A tryptophan sits on one strand of this FHA domain-containing protein, offering a binder both a broad aromatic ring and a hydrogen bond donor. Around it lies a mixed surface of greasy and charged side chains, bordered by acidic loops.

The target: MSVTFVMEFSDGQRVESSGSGVVGRNPVVHTPGTEFDDPASVELITVADDAKSVSRTHLAFGRYDDVFWVMDLGSANGTTITYPGEGTFACDPNTRHEVDPGSIVRFGNSSFVLSRR

The starting nanobody: QVQLQESGGGLVQAGGSLRLSCTTSGFSASTLGYSWFRQAPGEEREFVGEIDLFLGMTRYADSVKGRFTISRDNAKNTFYLQMNSLKTEDTAVYYCAREGPRRPPSPNGQGYDPWGQGTQVTVSS

The predicted pose of the binder on its target:
């Protein structure tokens, strides 16, 4: 039985992840002629960003077995993860970082809280 | 379970080329990408390059950029490291690994599981 993750965004969106996707001010999927090994759906999540603090395609997300991850895609303002009880860490660009349920992912002036159903 | 097996290593003269293969087996419901690493005697394991299967992108360590290319063949469940313009400093055991996420401040080995057994590449002058 698979784990379901829920992202609750600071703009009020609530997204149940079924696979992988990208988040940004105007996100697109980059597919340079390579087919994915896993046919999971690719989700495009647009966040409200009046200050233009969020890159057009800011971060990717998905799962690795039962672990949720994010990957900053070389964004202008970066991505951080605040783990419950462990503090805040900056993501290295183009590197997947695991996110625990209860963690806050911040990107520009936007954020989401991860939970697990 | 996912298993990885490298092949294609050997002895090659400086300036030459070699292609390594990493064949995947087992069920892989969540595979995001694969990486190549290398380890020379007495050195720490060094990142070489990766292919991201979700975003369809490749990236490389500066030391190999422009000389090494990663590609894949989905029909054979195999990805490759094409190594051109080889140098003696490229001599190492080469490993492929399935990418997973990292968790700071976790120590070495975090974020890759499983690893292959390694294949030796020796570049002679």
């Amino acid at each position: 039985m698979s784990v379901t993750f829920v992202m609750e965004f600071s703009d009020g969106q609530r997204v149940e992840s079924s696979g992988s996707g990208v988040v940004g001010r105007n996100p697109v999927v980059h597919t340079p002629g390579t087919e994915f090994d896993d046919p999971a759906s690719v989700e495009l999540i647009t966040v409200a960003d009046d200050a233009k603090s969020v890159s057009r395609t800011h971060l990717a997300f998905g799962r690795y077995d039962d672990v949720f991850w994010v990957m900053d895609l070389g964004s202008a303002n970066g991505t951080t993860i605040t783990y419950p009880g462990e503090g805040t860490f900056a993501c290295d660009p183009n590197t997947r970082h695991e996110v625990d349920p209860g963690s806050i992912v911040r990107f520009g002036n936007s954020s989401f809280v991860l939970s697990r159903r | 379970q996912v298993q990885l097996q490298e092949s294609g290593g050997g002895l090659v003269q400086a300036g030459g080329s070699l292609r390594l293969s990493c064949t995947t087996s087992g069920f892989s419901a969540s595979t995001l990408g694969y990486s190549w690493f290398r380890q020379a005697p007495g050195e720490e394991r060094e990142f070489v390059g990766e292919i991201d299967l979700f975003l369809g992108m490749t990236r490389y360590a500066d030391s190999v950029k422009g000389r090494f290319t990663i590609s894949r063949d989905n029909a054979k469940n195999t990805f490759y490291l094409q190594m051109n313009s080889l140098k003696t400093e490229d001599t190492a055991v080469y490993y492929c690994a399935r990418e997973g996420p990292r968790r700071p401040p976790s120590p070495n080995g975090q974020g890759y599981d499983p690893w292959g057994q390694g294949t030796q590449v020796t570049v002679s002058s």

Every structure and every effect on binding here was computed, so treat them as a model's plausible guesses rather than measurements. Residues are numbered sequentially along each chain, not by an antibody scheme. Each candidate made one replacement in the running best, initially the starting nanobody, which had no reliable placement on the target.

The P101K variant, altered in CDR3, seemingly had lower predicted affinity than the running best. Lysine traded a rigid ring for a flexible positive charge, but neither version docked convincingly, so no contacts could explain the drop.

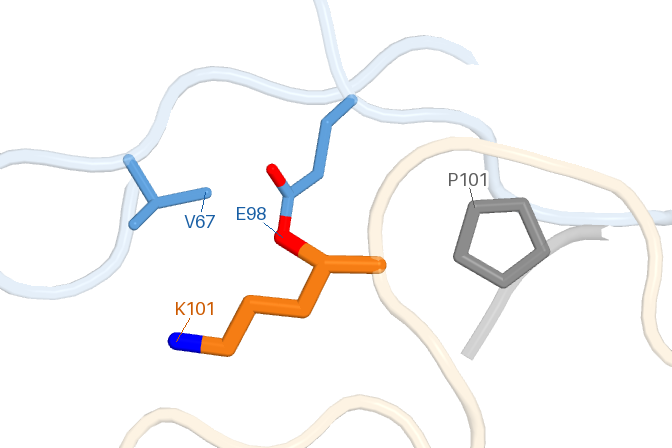
P101K near target V67 and E98, with the old binder laid onto the new pose, the old side chain gray, the new one orange and target residues blue. Dashes in these pictures mark polar contacts in a single prediction; only those that persist from model to model count as bonds in the text.

R103H, placed in the same loop, shifted predicted binding unfavorably. Histidine is shorter than arginine and mostly neutral, and the nanobody's position stayed uncertain.

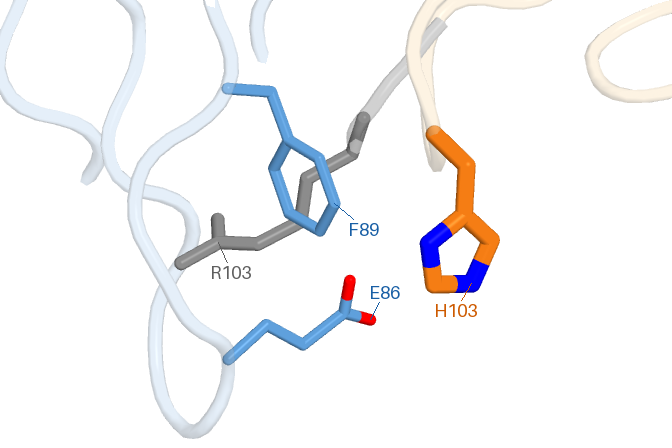
R103H near target E86 and F89, with the old binder overlaid on the new pose.

Here was the takeaway for R103Q: modelled binding deteriorated. Glutamine kept a polar tip without the charge, and no trustworthy pose emerged.

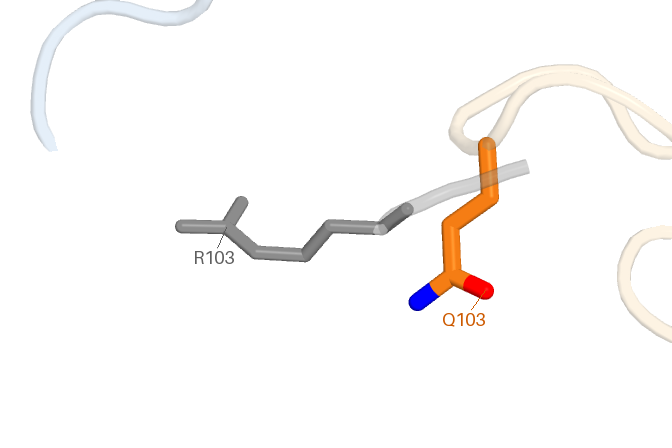
R103Q with the old binder overlaid and no target residue close enough to draw.

With R103Y, computed affinity was lower than the running best's. An aromatic ring bearing a hydroxyl did not settle the docking.

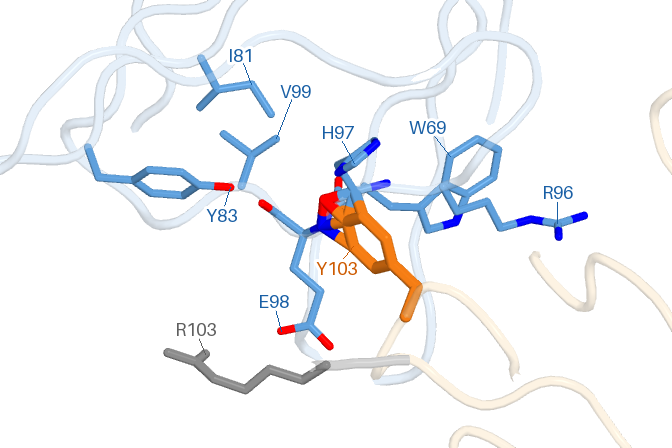
R103Y, old binder overlaid, among target residues including W69, Y83 and H97.

Putting R103F into the running best moved expected binding down. All the replacements at 103 so far had removed a positive charge, which might matter against an acidic target.

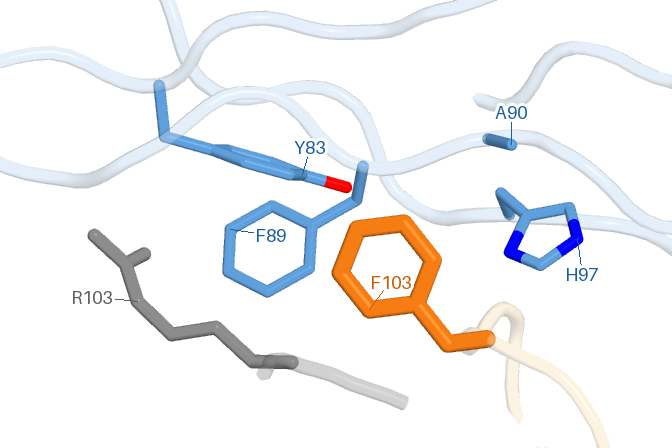
R103F, old binder overlaid, near target Y83, F89, A90 and H97.

For D52W, in CDR2, the upshot was weaker predicted binding. A small acid became a bulky aromatic, with no dependable interface to show why that hurt.

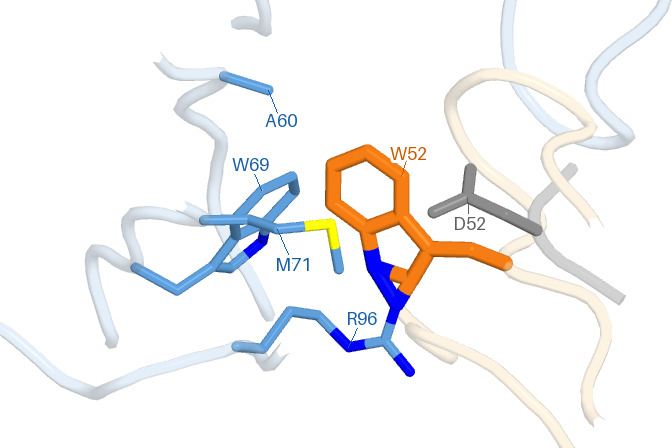
D52W with target A60, W69, M71 and R96.

The D113L candidate's modelled affinity came out below that of the running best. Exchanging an acid late in CDR3 for a hydrophobic side chain left the pose unresolved.

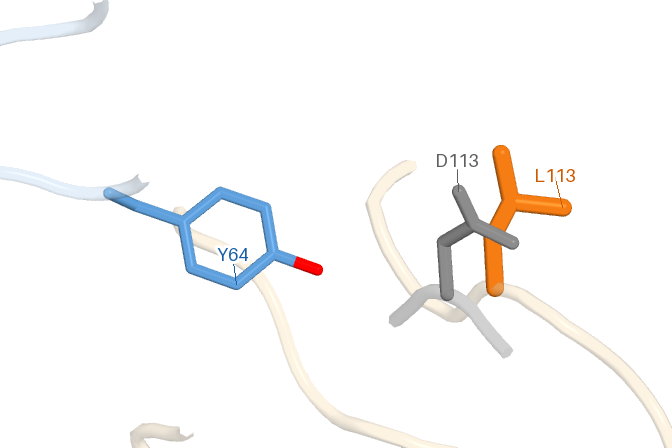
D113L beside target Y64.

D52N shifted computed binding unfavorably. Asparagine is nearly the shape of aspartate, so this result and D52W together suggested that the charge at 52 was useful.

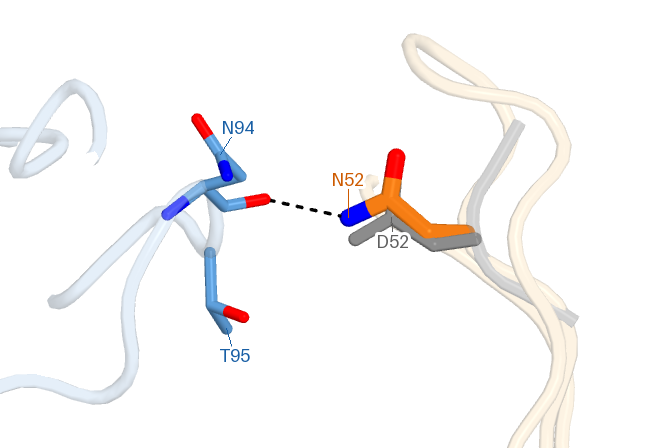
D52N, old binder overlaid, near target N94 and T95.

The verdict on R103N was that predicted binding deteriorated. The short amide joined histidine, glutamine and both aromatics in trailing arginine, again without a credible pose. The starting nanobody remained the running best.

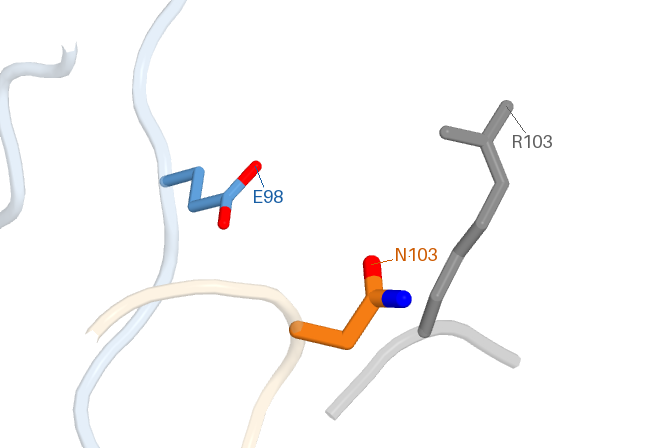
R103N, old binder overlaid, near target E98.

The G56R variant, altered in CDR2, had far higher predicted affinity and became the running best. Where the glycine version had no settled position, this one docked. The binder's R56 lay against target E35, formed salt bridges with E35 and D37, and hydrogen bonded to the backbone of D37. Its own backbone also paired with that of E35.

A long, positive side chain suits this acidic loop and plausibly anchored the nanobody. Giving up glycine's flexibility may also have steadied CDR2.

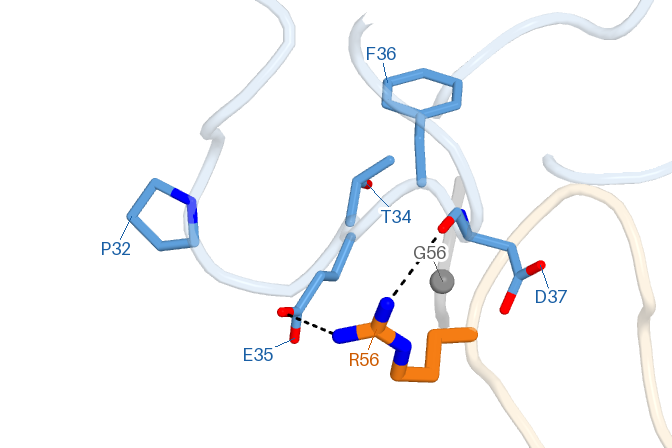
G56R with target P32, T34, E35, F36 and D37.

L32D, placed in CDR1 of the new running best, left predicted binding about where it was. Leucine had rested against target Y64, W69 and R96, whereas aspartate only grazed Y64 and R96. The binder's S30 lost its contacts with target Y64 and D65, while the backbone of binder T31 gained a hydrogen bond to R96. That gain may have offset the losses, or the leucine's packing may have been worth little. L32 stayed.

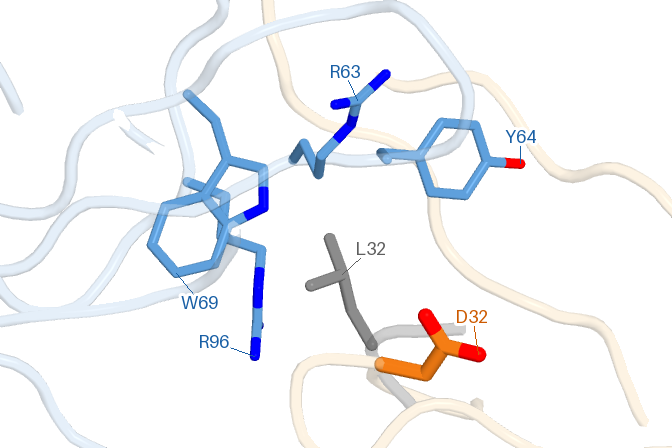
L32D with target R63, Y64, W69 and R96.

The takeaway for R102G was that modelled binding deteriorated sharply. In CDR3, R102 had made a salt bridge with target D92, packed against T95 and H97, and paired its backbone with those of R96 and E98. With glycine, the pose became uncertain again. Glycine can make the same backbone bonds in principle, so the arginine side chain probably helped hold this stretch in register.

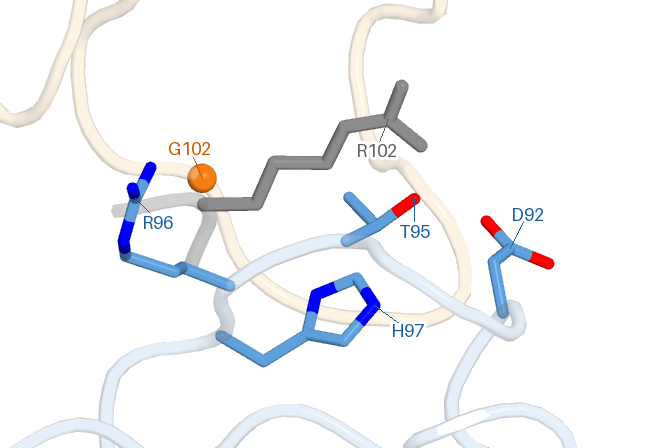
R102G with target D92, T95, R96 and H97.

Compared with the running best, P101L had lower expected affinity. Proline had nestled against target Y64, W69, R96, H97 and E98. Leucine reached V67 but gave up R96 and H97. Elsewhere, binder E99 gained a salt bridge with target R96, and binder S30 lost a hydrogen bond to target D65. Since lysine had also fared worse here, proline's ring may have been shaping the loop next to R102.

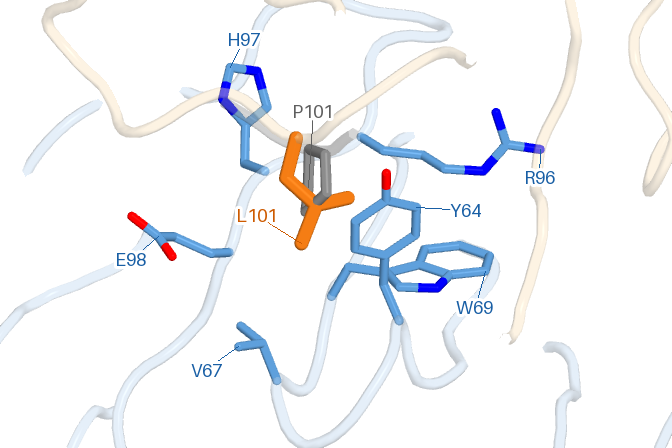
P101L with target Y64, V67, W69, R96, H97 and E98.

G100R, placed in CDR3, shifted predicted binding very favorably and was carried forward alongside G56R. Its own contacts did not explain the gain, since arginine, like glycine before it, merely brushed target Y64.

The visible change came in CDR1. Binder T31 gained a hydrogen bond to the backbone of target R63, and bonded to target W69 through both its side chain and its backbone. Meanwhile, binder S30 let go of target Y64 and D65. Arginine may have acted indirectly, by restricting CDR3 or by adding positive charge near an acidic surface.

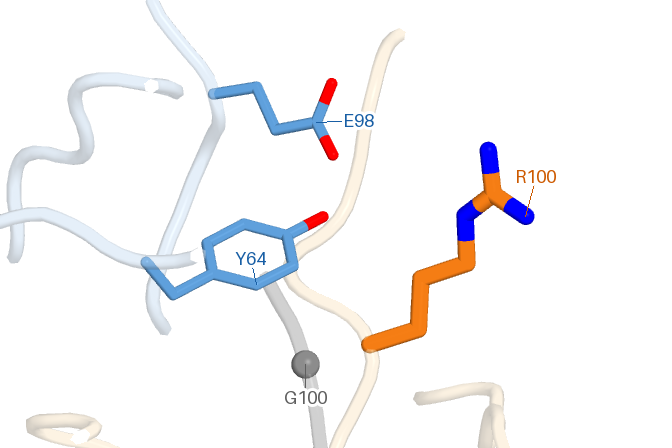
G100R with target Y64 and E98.

For F54I, the bottom line was poorer computed binding. In CDR2, F54 had packed among target S20, F36, A60, W69 and M71, with a backbone hydrogen bond to D37. Isoleucine kept only S20 and W69, and the pose moved. Binder I51 and L53 picked up target F36, while binder T31 met S20 but lost contacts with W69 and R96. A smaller, branched side chain apparently could not cover this largely hydrophobic patch as the flat ring had.

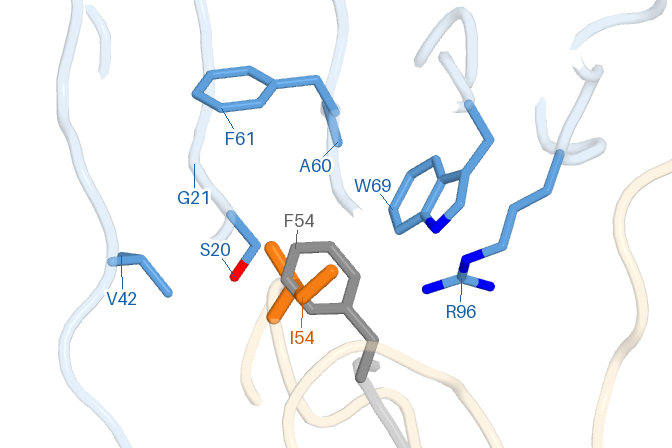
F54I among target residues including S20, A60, W69 and R96.

The R100I variant's predicted affinity was far lower than the running best's. Isoleucine actually packed against target Y64, which arginine had hardly reached. But the nanobody shifted: its S30 settled on target Y64 and its L32 on W69 and R96, while its T31 lost the hydrogen bonds to R63 and W69. Both glycine and isoleucine at 100 lacked those bonds, suggesting that arginine's charge or its influence on the overall pose mattered more than local packing.

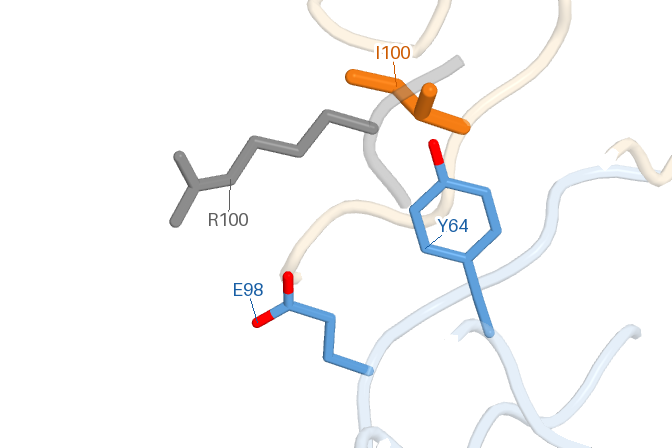
R100I with target Y64 and E98.

E99T, introduced into CDR3, moved modelled binding unfavorably. Glutamate had formed a salt bridge with target R96, whereas the shorter, neutral threonine only skimmed Y64. Binder T31 again lost its bonds to target R63 and W69 as binder S30 and L32 regained older contacts. The salt bridge likely helped maintain the arrangement seen after G100R.

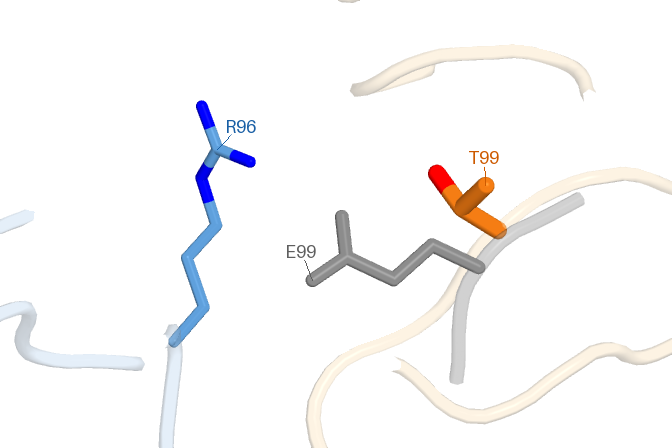
E99T beside target R96.

The takeaway for L32F was that predicted binding declined. Both side chains packed against target Y64. With the larger ring, binder R98 and R100 gained contacts with Y64, and R100 formed a salt bridge with target E98. However, binder T31 lost its hydrogen bonds to target W69, and binder E99 its salt bridge with target R96. The extra bulk seemed to displace more valuable interactions than it created.

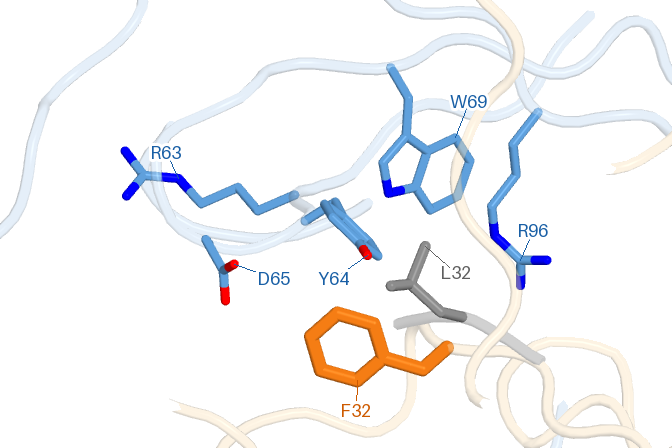
L32F with target R63, Y64, D65, W69 and R96.

The best design overall carried G56R and G100R. It had a confidently modelled interface and was predicted to bind far better than the starting nanobody.

Its sequence: QVQLQESGGGLVQAGGSLRLSCTTSGFSASTLGYSWFRQAPGEEREFVGEIDLFLRMTRYADSVKGRFTISRDNAKNTFYLQMNSLKTEDTAVYYCARERPRRPPSPNGQGYDPWGQGTQVTVSS

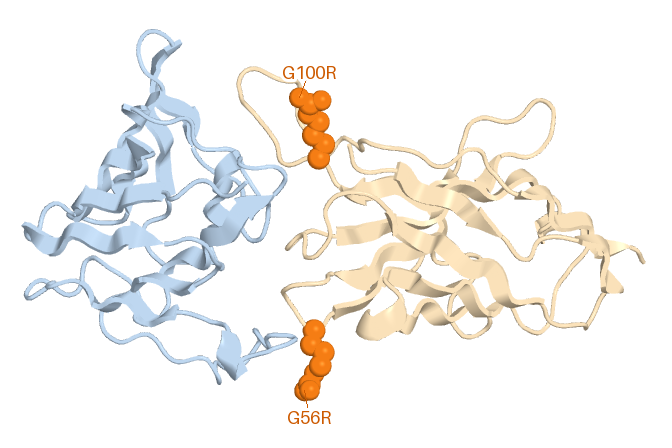
The final complex, with the target pale blue, the binder pale orange and the side chains from G56R and G100R as orange spheres.

For this target, the predictions favored a CDR2 that combined charge with an aromatic ring. Arginine at 56 engaged the acidic loop at target E35, while phenylalanine at 54, assisted by binder L55, covered the patch around target F36, W69 and M71. In the final model, the salt bridge to target D37 came from the binder's framework R72.

In CDR3, they favored proline at 101 against target Y64 and R96, and arginine at 102 to reach target D92 and support the backbone pairing. Arginine at 103 ended up against target Y83 and E98, with salt bridges to E86 and D100. That offered a possible reason why its replacements all fared worse, although they were tried before any reliable pose existed. Arginine was also preferred at 100, despite making little direct contact.

Acids had a place too: binder D52 and E99 both paired with target R96, and neutral replacements lowered predicted binding. The models likewise argued against glycine at 56, 100 or 102, isoleucine at 54 or 100, and phenylalanine at 32, where the smaller aspartate had been tolerated in an earlier design. They favored keeping binder T31 hydrogen bonded to target R63 and W69, even over candidates that gained new packing elsewhere.